# Minibinder mutations against a Berkelbacteria ParB/Sulfiredoxin domain protein

The target was the ParB/Sulfiredoxin domain-containing protein from Berkelbacteria bacterium.

Target sequence: MRLIVQQDGWEVTMEQEQRPDDRREQVETTNLAGRVYEIRALQPIADRLPTEHVPVSQLQEAVGKGNTYWFDRNGRDLGPYQLLVDWETAIKNPASADHIATINRADLTRPIWIYQDGTVFDGIHRLTRAVRDDVKQIPIKRFAKSDLPKTS

Starting binder: MTYSPELLREARAVLSRVKREFRGVVLKAEITRARGGMLQLLIIDAENWQHATIRAAGPNEARVKFRGRPFPLPVTPEGARRLREAVLAAL

Co-folded model of the target and the binder:
Amino acid sequence: MRLIVQQDGWEVTMEQEQRPDDRREQVETTNLAGRVYEIRALQPIADRLPTEHVPVSQLQEAVGKGNTYWFDRNGRDLGPYQLLVDWETAIKNPASADHIATINRADLTRPIWIYQDGTVFDGIHRLTRAVRDDVKQIPIKRFAKSDLPKTS
Amino acid sequence: MTYSPELLREARAVLSRVKREFRGVVLKAEITRARGGMLQLLIIDAENWQHATIRAAGPNEARVKFRGRPFPLPVTPEGARRLREAVLAAL
């Protein structure tokens, strides 16, 4: 059953406001080298790759100033550097609260995913926690180009 | 470690309204979960190259990361169509 109401230049279907087309299964994704991949497609591949342990210092650039991977609650650019540079201030800012909570709960035993060119494309919250806590070594999975699924 | 259902519902509603204006073009507009669990709308071409990311910034506000820059975007049919045309022009 459908009721159509005009609101702010949209035709608003009462049923549609409460049932978005794809709300049921929002697939988790990552961007690698400009292309989007589904985490669920990558996970079995990662599981077969050997786990390496590397110094966190090798990945320090991934948490650098220019790497604003996230948005805060207000939709503004946010990245690990903006939190790490002044953690005490960051934890008091409600706009960052979701990313702070994710970093606090990060499981550092789960390997971080790195592409063959050095790009970190999964595990940025885990890496951020590792840097905050001065963790020296972390587990990683290293993907070669040949490991990636075809895009179509 | 999930966002509240209310916040996710609000974000989904905003993103769905923007997504509608990308029907029938060569671009795919897909609502996905970003790492960290919040919803985002990705504008992707047929080869899965990502061209834009949209996040809700309130019940009638969205931000676009396009060419590396976020900015507020009115959540209206006109605003969404202007974004669509900007992305298409940048292909």

All structures and binding outcomes here were computed, not measured.

## The binder's N-terminus and nearby surfaces

With binder methionine 1 mutated to proline, association was predicted to be more favorable than for the starting design. Met1 had rested against target Arg105, which Pro1 only grazed, so the contacts did not explain the gain. This design became the current lead.

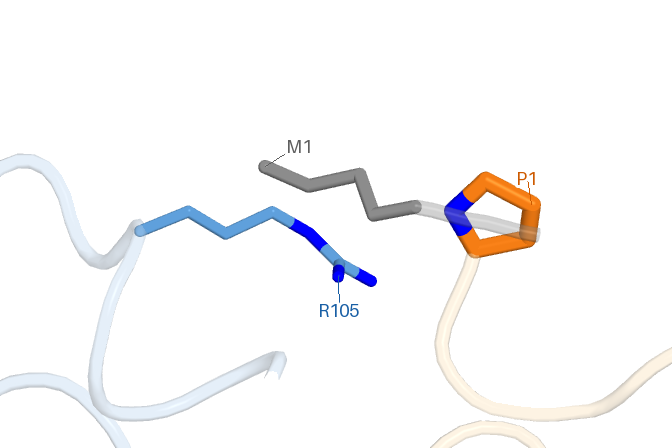
Methionine 1 to proline near target Arg105, with the old side chain gray, the new one orange and target residues blue. These views use one predicted model apiece and draw its polar contacts as dashes; the description keeps to bonds found in a majority of the models.

For leucine 7 to glutamine, predicted binding held steady. Leu7 had packed against target Arg73, whereas the polar Gln7 just brushed Arg73 and Asp98. The leucine contact was apparently dispensable, and the lead was unchanged.

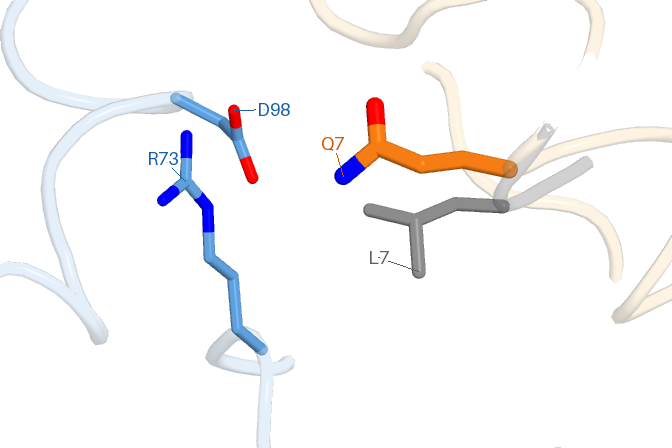
Leucine 7 to glutamine, with target Arg73 and Asp98.

The design combining leucine 7 to tyrosine with proline 72 to aspartate was expected to bind more tightly than the current lead. Tyr7 kept the packing on target Arg73, a plausible partner for an aromatic ring. Asp72 came into marginal contact with target Arg76, where Pro72 had had no steady partner.

The binder also shifted: its Ala34 and Gln40 settled on target Phe71 and its Met38 on Arg73, while its Tyr3 lost hydrogen bonds to target His99 and the Phe71 backbone. Neither mutation could be credited alone, and both were carried forward.

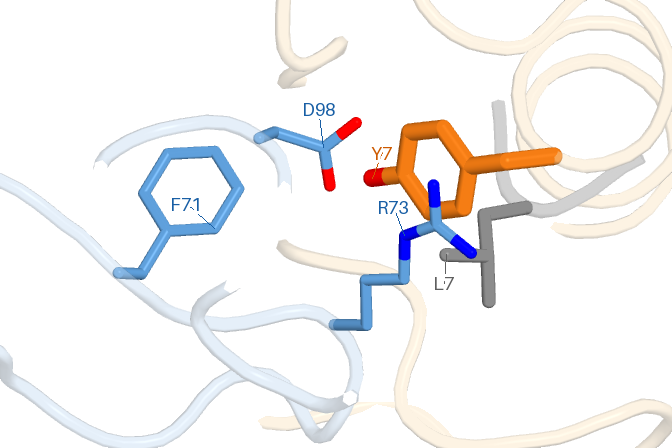
Leucine 7 to tyrosine, with target Phe71, Arg73 and Asp98.

In the model, lysine 19 to isoleucine plus proline 77 to alanine appeared to compromise binding severely. Position 19 had no steady target contact either way. Pro77 had lain against target Trp10, but Ala77 did not, and the binder moved. Losing that ring-on-ring packing may have mattered, although the two mutations could not be separated.

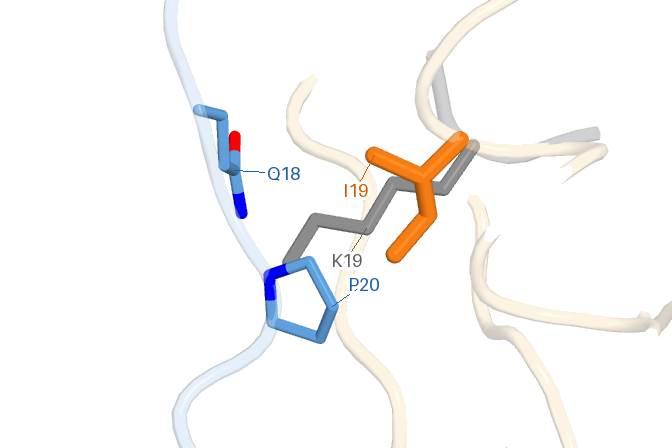
Lysine 19 to isoleucine near target Gln18 and Pro20, with the old binder overlaid on the new pose.

## The loop at target Gly34 to Val36

Under alanine 34 to methionine and glutamine 50 to tyrosine, the predicted interface became far weaker. Binder Ala34 had touched target Phe71. Binder Gln50 had hydrogen-bonded to target Asn31, paired backbones with Gly34 and packed on Val36. The variant could not be placed reliably, so any crowding by the larger side chains was only a guess.

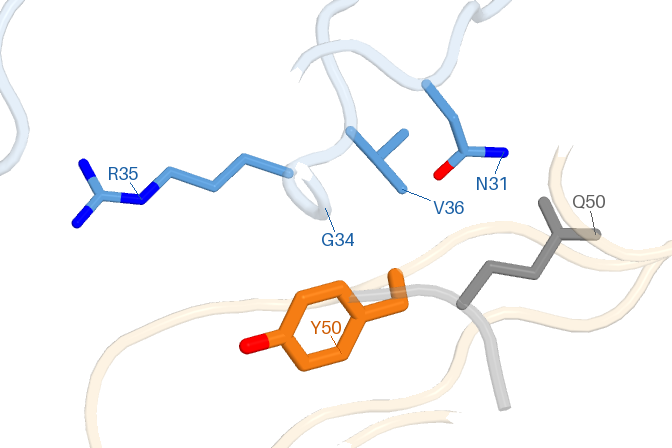
Glutamine 50 to tyrosine, with target Asn31, Gly34, Arg35 and Val36.

With glutamine 50 to phenylalanine alone, predicted association was strongly disfavored relative to the current lead. Again no trustworthy binding pose emerged. Both aromatic replacements lacked glutamine's slim, flexible amide, which suggested that the site beside target Asn31 needed that shape and hydrogen bonding.

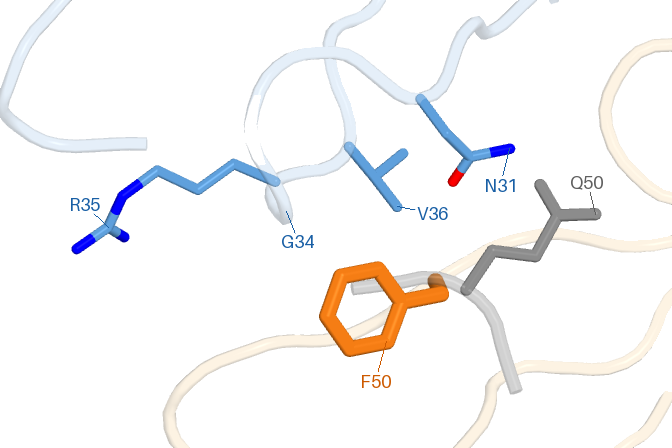
Glutamine 50 to phenylalanine, with target Asn31, Gly34, Arg35 and Val36.

## Around target Phe71 and neighboring loops

For tyrosine 3 to phenylalanine with lysine 65 to tyrosine, computed binding stayed about level. Phe3 packed on target Asp98, which Tyr3 had only skimmed. Tyr65 replaced the lysine's salt bridge to target Asp77 with a hydrogen bond and packing, while binder Arg63 lost touch with target Gly75. These exchanges may have balanced out, and neither mutation was kept.

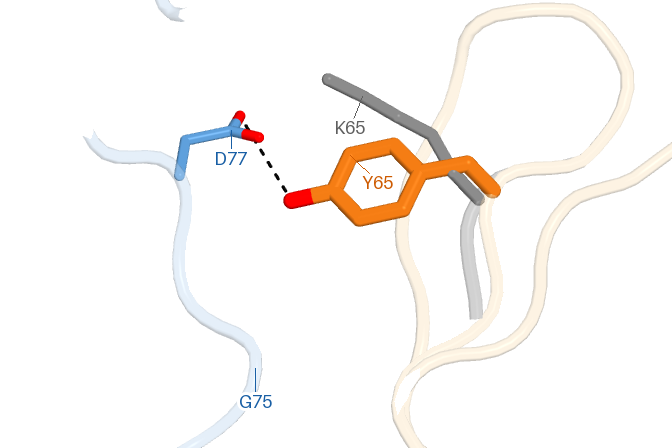
Lysine 65 to tyrosine, with target Gly75 and Asp77.

Taken alone, methionine 38 to isoleucine was predicted to bind much less tightly than the current lead. Met38 had spanned target Phe71 and Arg73, but Ile38 reached only Phe71. Binder Ala34 and Gln40 both came off Phe71, and new contacts from binder Arg33 and Arg35 did not compensate. The stiff, branched isoleucine may have disturbed its neighbors' seating.

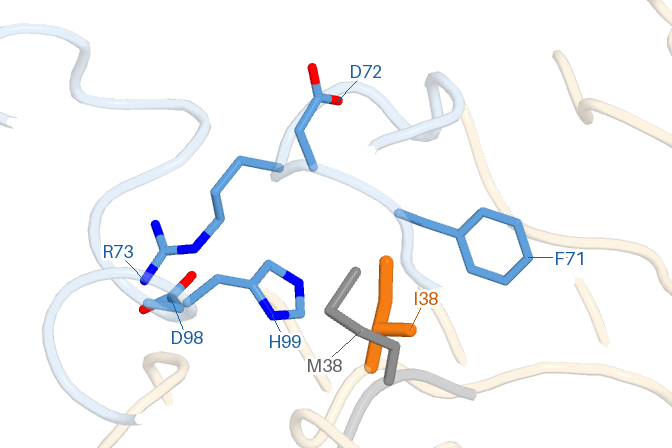
Methionine 38 to isoleucine, with target Phe71, Asp72, Arg73, Asp98 and His99.

Glutamate 47 to aspartate appeared to undermine modelled binding badly. Glu47 had made only glancing contact with target Arg35 and Thr151, while Asp47 hydrogen-bonded to Arg35 through the backbone. However, the binder shifted, pulling its Ala34 and Gln40 off target Phe71 and its Met38 off Arg73. That rearrangement plausibly cost more than the new bond supplied.

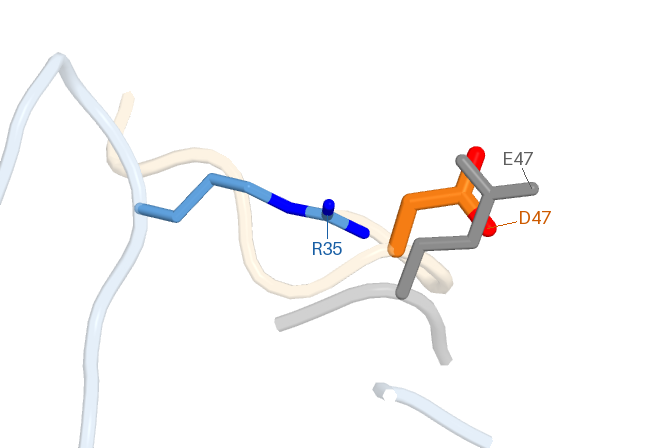
Glutamate 47 to aspartate, with target Arg35.

Under methionine 38 to serine, the predicted interface was about as strong as before, and the lead stayed. The binder moved, and Ser38 retained target Phe71 while giving up Arg73, just as Ile38 had. Losing Arg73 therefore could not explain the isoleucine result alone. Branched bulk seemed the likelier problem.

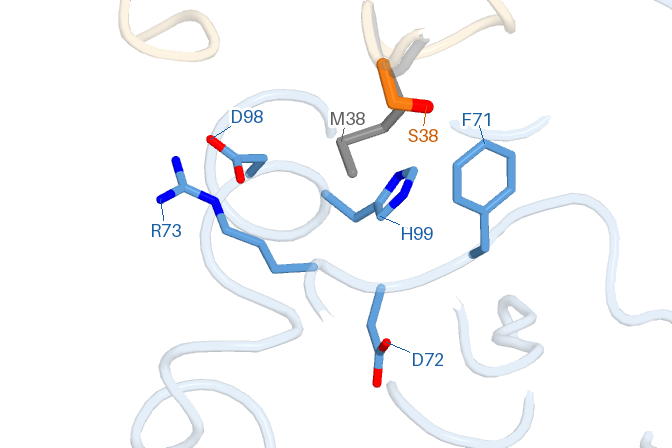
Methionine 38 to serine, with target Phe71, Asp72, Arg73, Asp98 and His99.

## Binder helix 1 and the sheet's edges

With lysine 19 to leucine and arginine 35 to lysine, computed association was far less favorable. Position 19 still had no stable partner. Binder Arg35 had hydrogen-bonded to target Thr30 and the Phe121 backbone and formed a salt bridge with Asp122, whereas Lys35 merely leaned on Thr30. The binder shifted, and its Ala34, Gln40 and Met38 lost the same contacts as with Asp47. Either mutation could have been responsible.

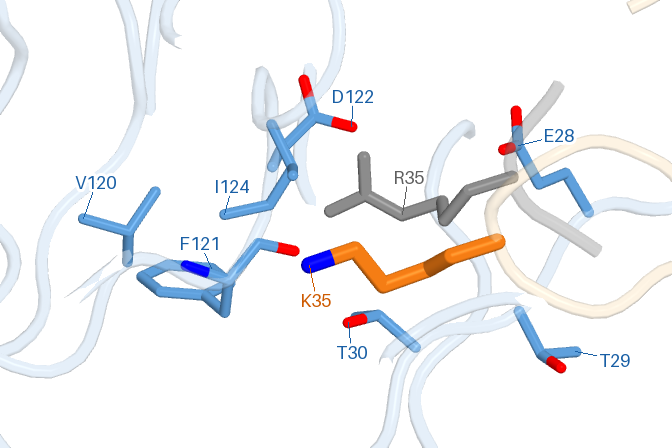
Arginine 35 to lysine, with target residues including Thr30, Phe121 and Asp122.

For leucine 39 to isoleucine with arginine 63 to alanine, predicted binding deteriorated sharply. Position 39 swapped a faint contact with target Phe71 for one with Glu25. Ala63 kept target Gly75 but lost Arg76, removing packing along with a like-charge pairing. The binder repositioned and gained hydrogen bonds to target Asp98 and Trp10, yet its Ala34 left Phe71 and its Met38 left both Phe71 and Arg73. Any relief of repulsion was apparently outweighed.

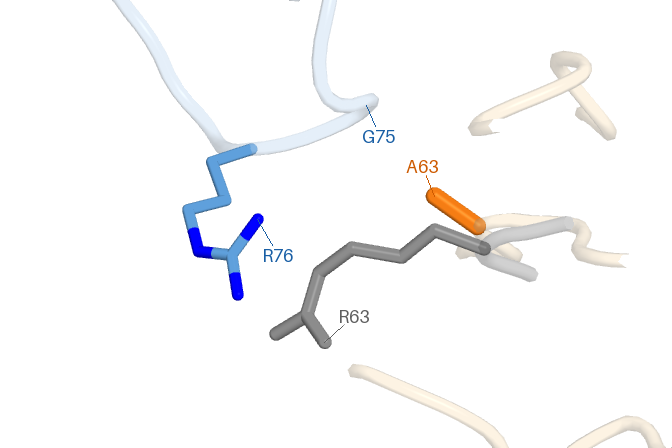
Arginine 63 to alanine, with target Gly75 and Arg76.

The design carrying lysine 19 to isoleucine and arginine 20 to lysine was expected to bind far more loosely than the current lead. The pose changed, but neither position held a steady target contact before or after, leaving no direct explanation. Every design with a hydrophobic residue at 19 had fared poorly, though always alongside another mutation.

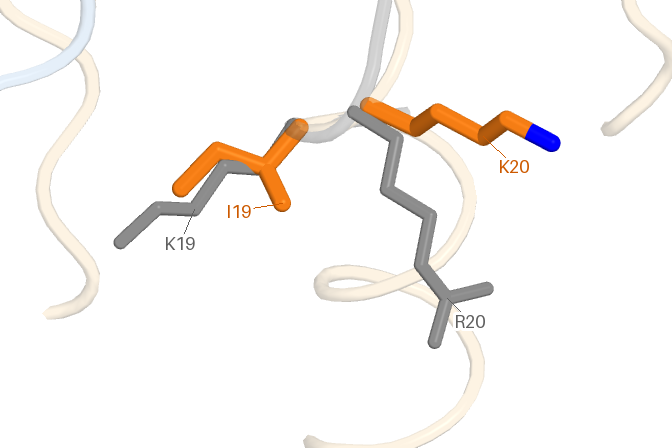
Arginine 20 to lysine and lysine 19 to isoleucine, with the old binder overlaid on the new pose and no target residue close enough to draw.

Arginine 35 to alanine appeared to boost binding in the model. Ala35 gave up the arginine's bonds to target Thr30, Phe121 and Asp122 and lightly touched Trp70, His99 and His125. Meanwhile, binder Arg33 gained a salt bridge to target Glu28. A long cation at 35 may have cost more to accommodate than its bonds repaid, which would also fit the lysine design. This became the current lead.

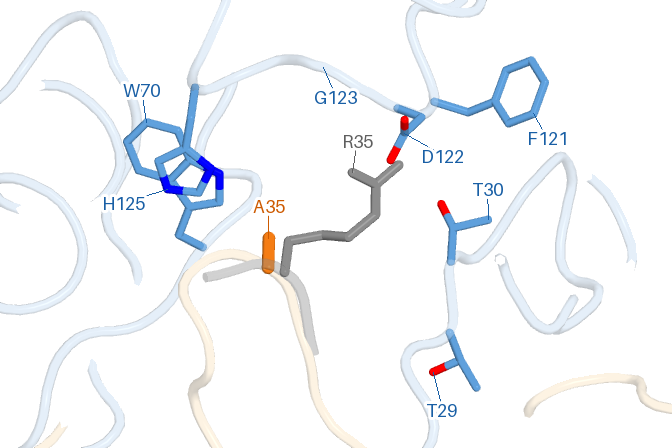
Arginine 35 to alanine, with target residues including Thr30, Trp70, Phe121, Asp122 and His125.

## Target Asp98 and the face of the binder's sheet

Under tyrosine 3 to tryptophan, the modelled interface became neither stronger nor weaker. Both rings packed on target Asp98. Binder Lys19 and Glu30 gained salt bridges to target Asp21 and Arg24, while binder Arg33 traded its bridge to target Glu28 for packing on Val27. The larger ring brought no net advantage and was not kept.

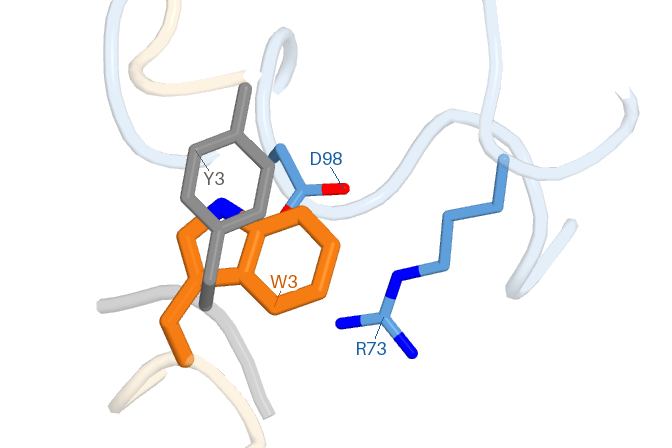
Tyrosine 3 to tryptophan, with target Arg73 and Asp98.

With isoleucine 44 to asparagine, predicted association fell far below that of the current lead. Ile44 had packed against target Val36, and the variant yielded no dependable complex. A polar amide probably suited this greasy contact poorly, and asparagine also tends to destabilize strands.

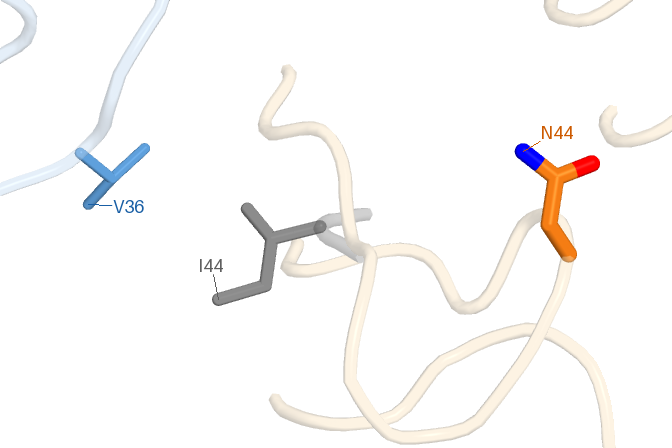
Isoleucine 44 to asparagine beside target Val36, with the variant overlaid on the earlier design's pose.

For glutamine 40 to isoleucine, expected binding dropped steeply. Gln40 had lain against target Phe71, but the model found no convincing placement for the variant. As at position 38, branching near the backbone may have fitted poorly against this ring, despite the added hydrophobicity.

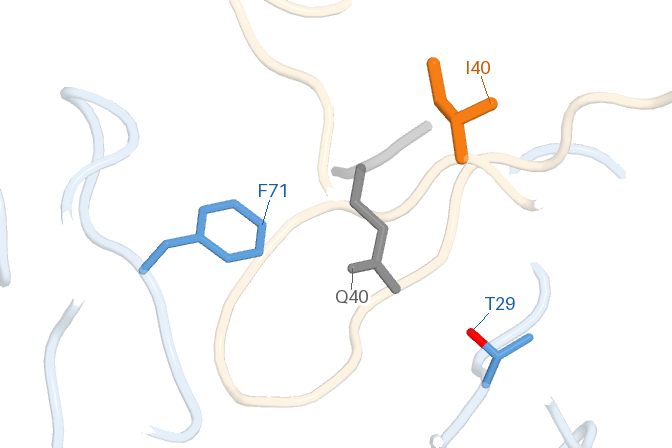
Glutamine 40 to isoleucine near target Thr29 and Phe71, with the variant overlaid on the earlier design's pose.

## What this target wanted from a binder

The best design carried methionine 1 to proline, leucine 7 to tyrosine, arginine 35 to alanine and proline 72 to aspartate. It was predicted to bind far better than the start, with a confidently modelled interface.

Best binder: PTYSPEYLREARAVLSRVKREFRGVVLKAEITRAAGGMLQLLIIDAENWQHATIRAAGPNEARVKFRGRPFDLPVTPEGARRLREAVLAAL

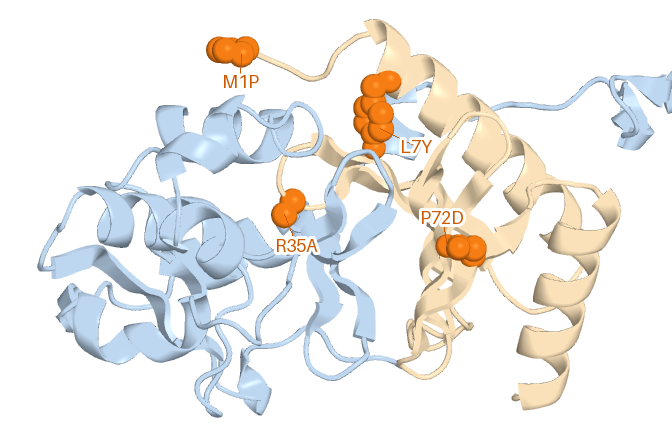
The final complex, with the target pale blue, the binder pale orange and side chains that differ from the start as orange spheres.

The predictions favored two main anchors. At target Val36, binder Leu42 and Ile44 supplied hydrophobic packing, Asn48 and Gln50 paired with the target backbone, and the Gln50 amide was well placed for target Asn31. At target Phe71, the model favored binder Ala34, Gln40 and an unbranched methionine or serine at 38.

Around these, binder Arg33 paired backbones with target Val27 and Thr29, Tyr7 met target Arg73, and Pro77 lay on target Trp10. A small alanine was preferred at binder position 35, while position 3 tolerated each aromatic tried.

The predictions argued against aromatics at binder position 50, asparagine at 44, isoleucine at 38 or 40, and aspartate at 47. Less certainly, since they were only changed in pairs, binder Lys19, Leu39, Arg63 and Pro77 looked best left alone. Overall, keeping the binder's sheet seated on target Phe71 seemed to matter more than adding an individual hydrogen bond or salt bridge.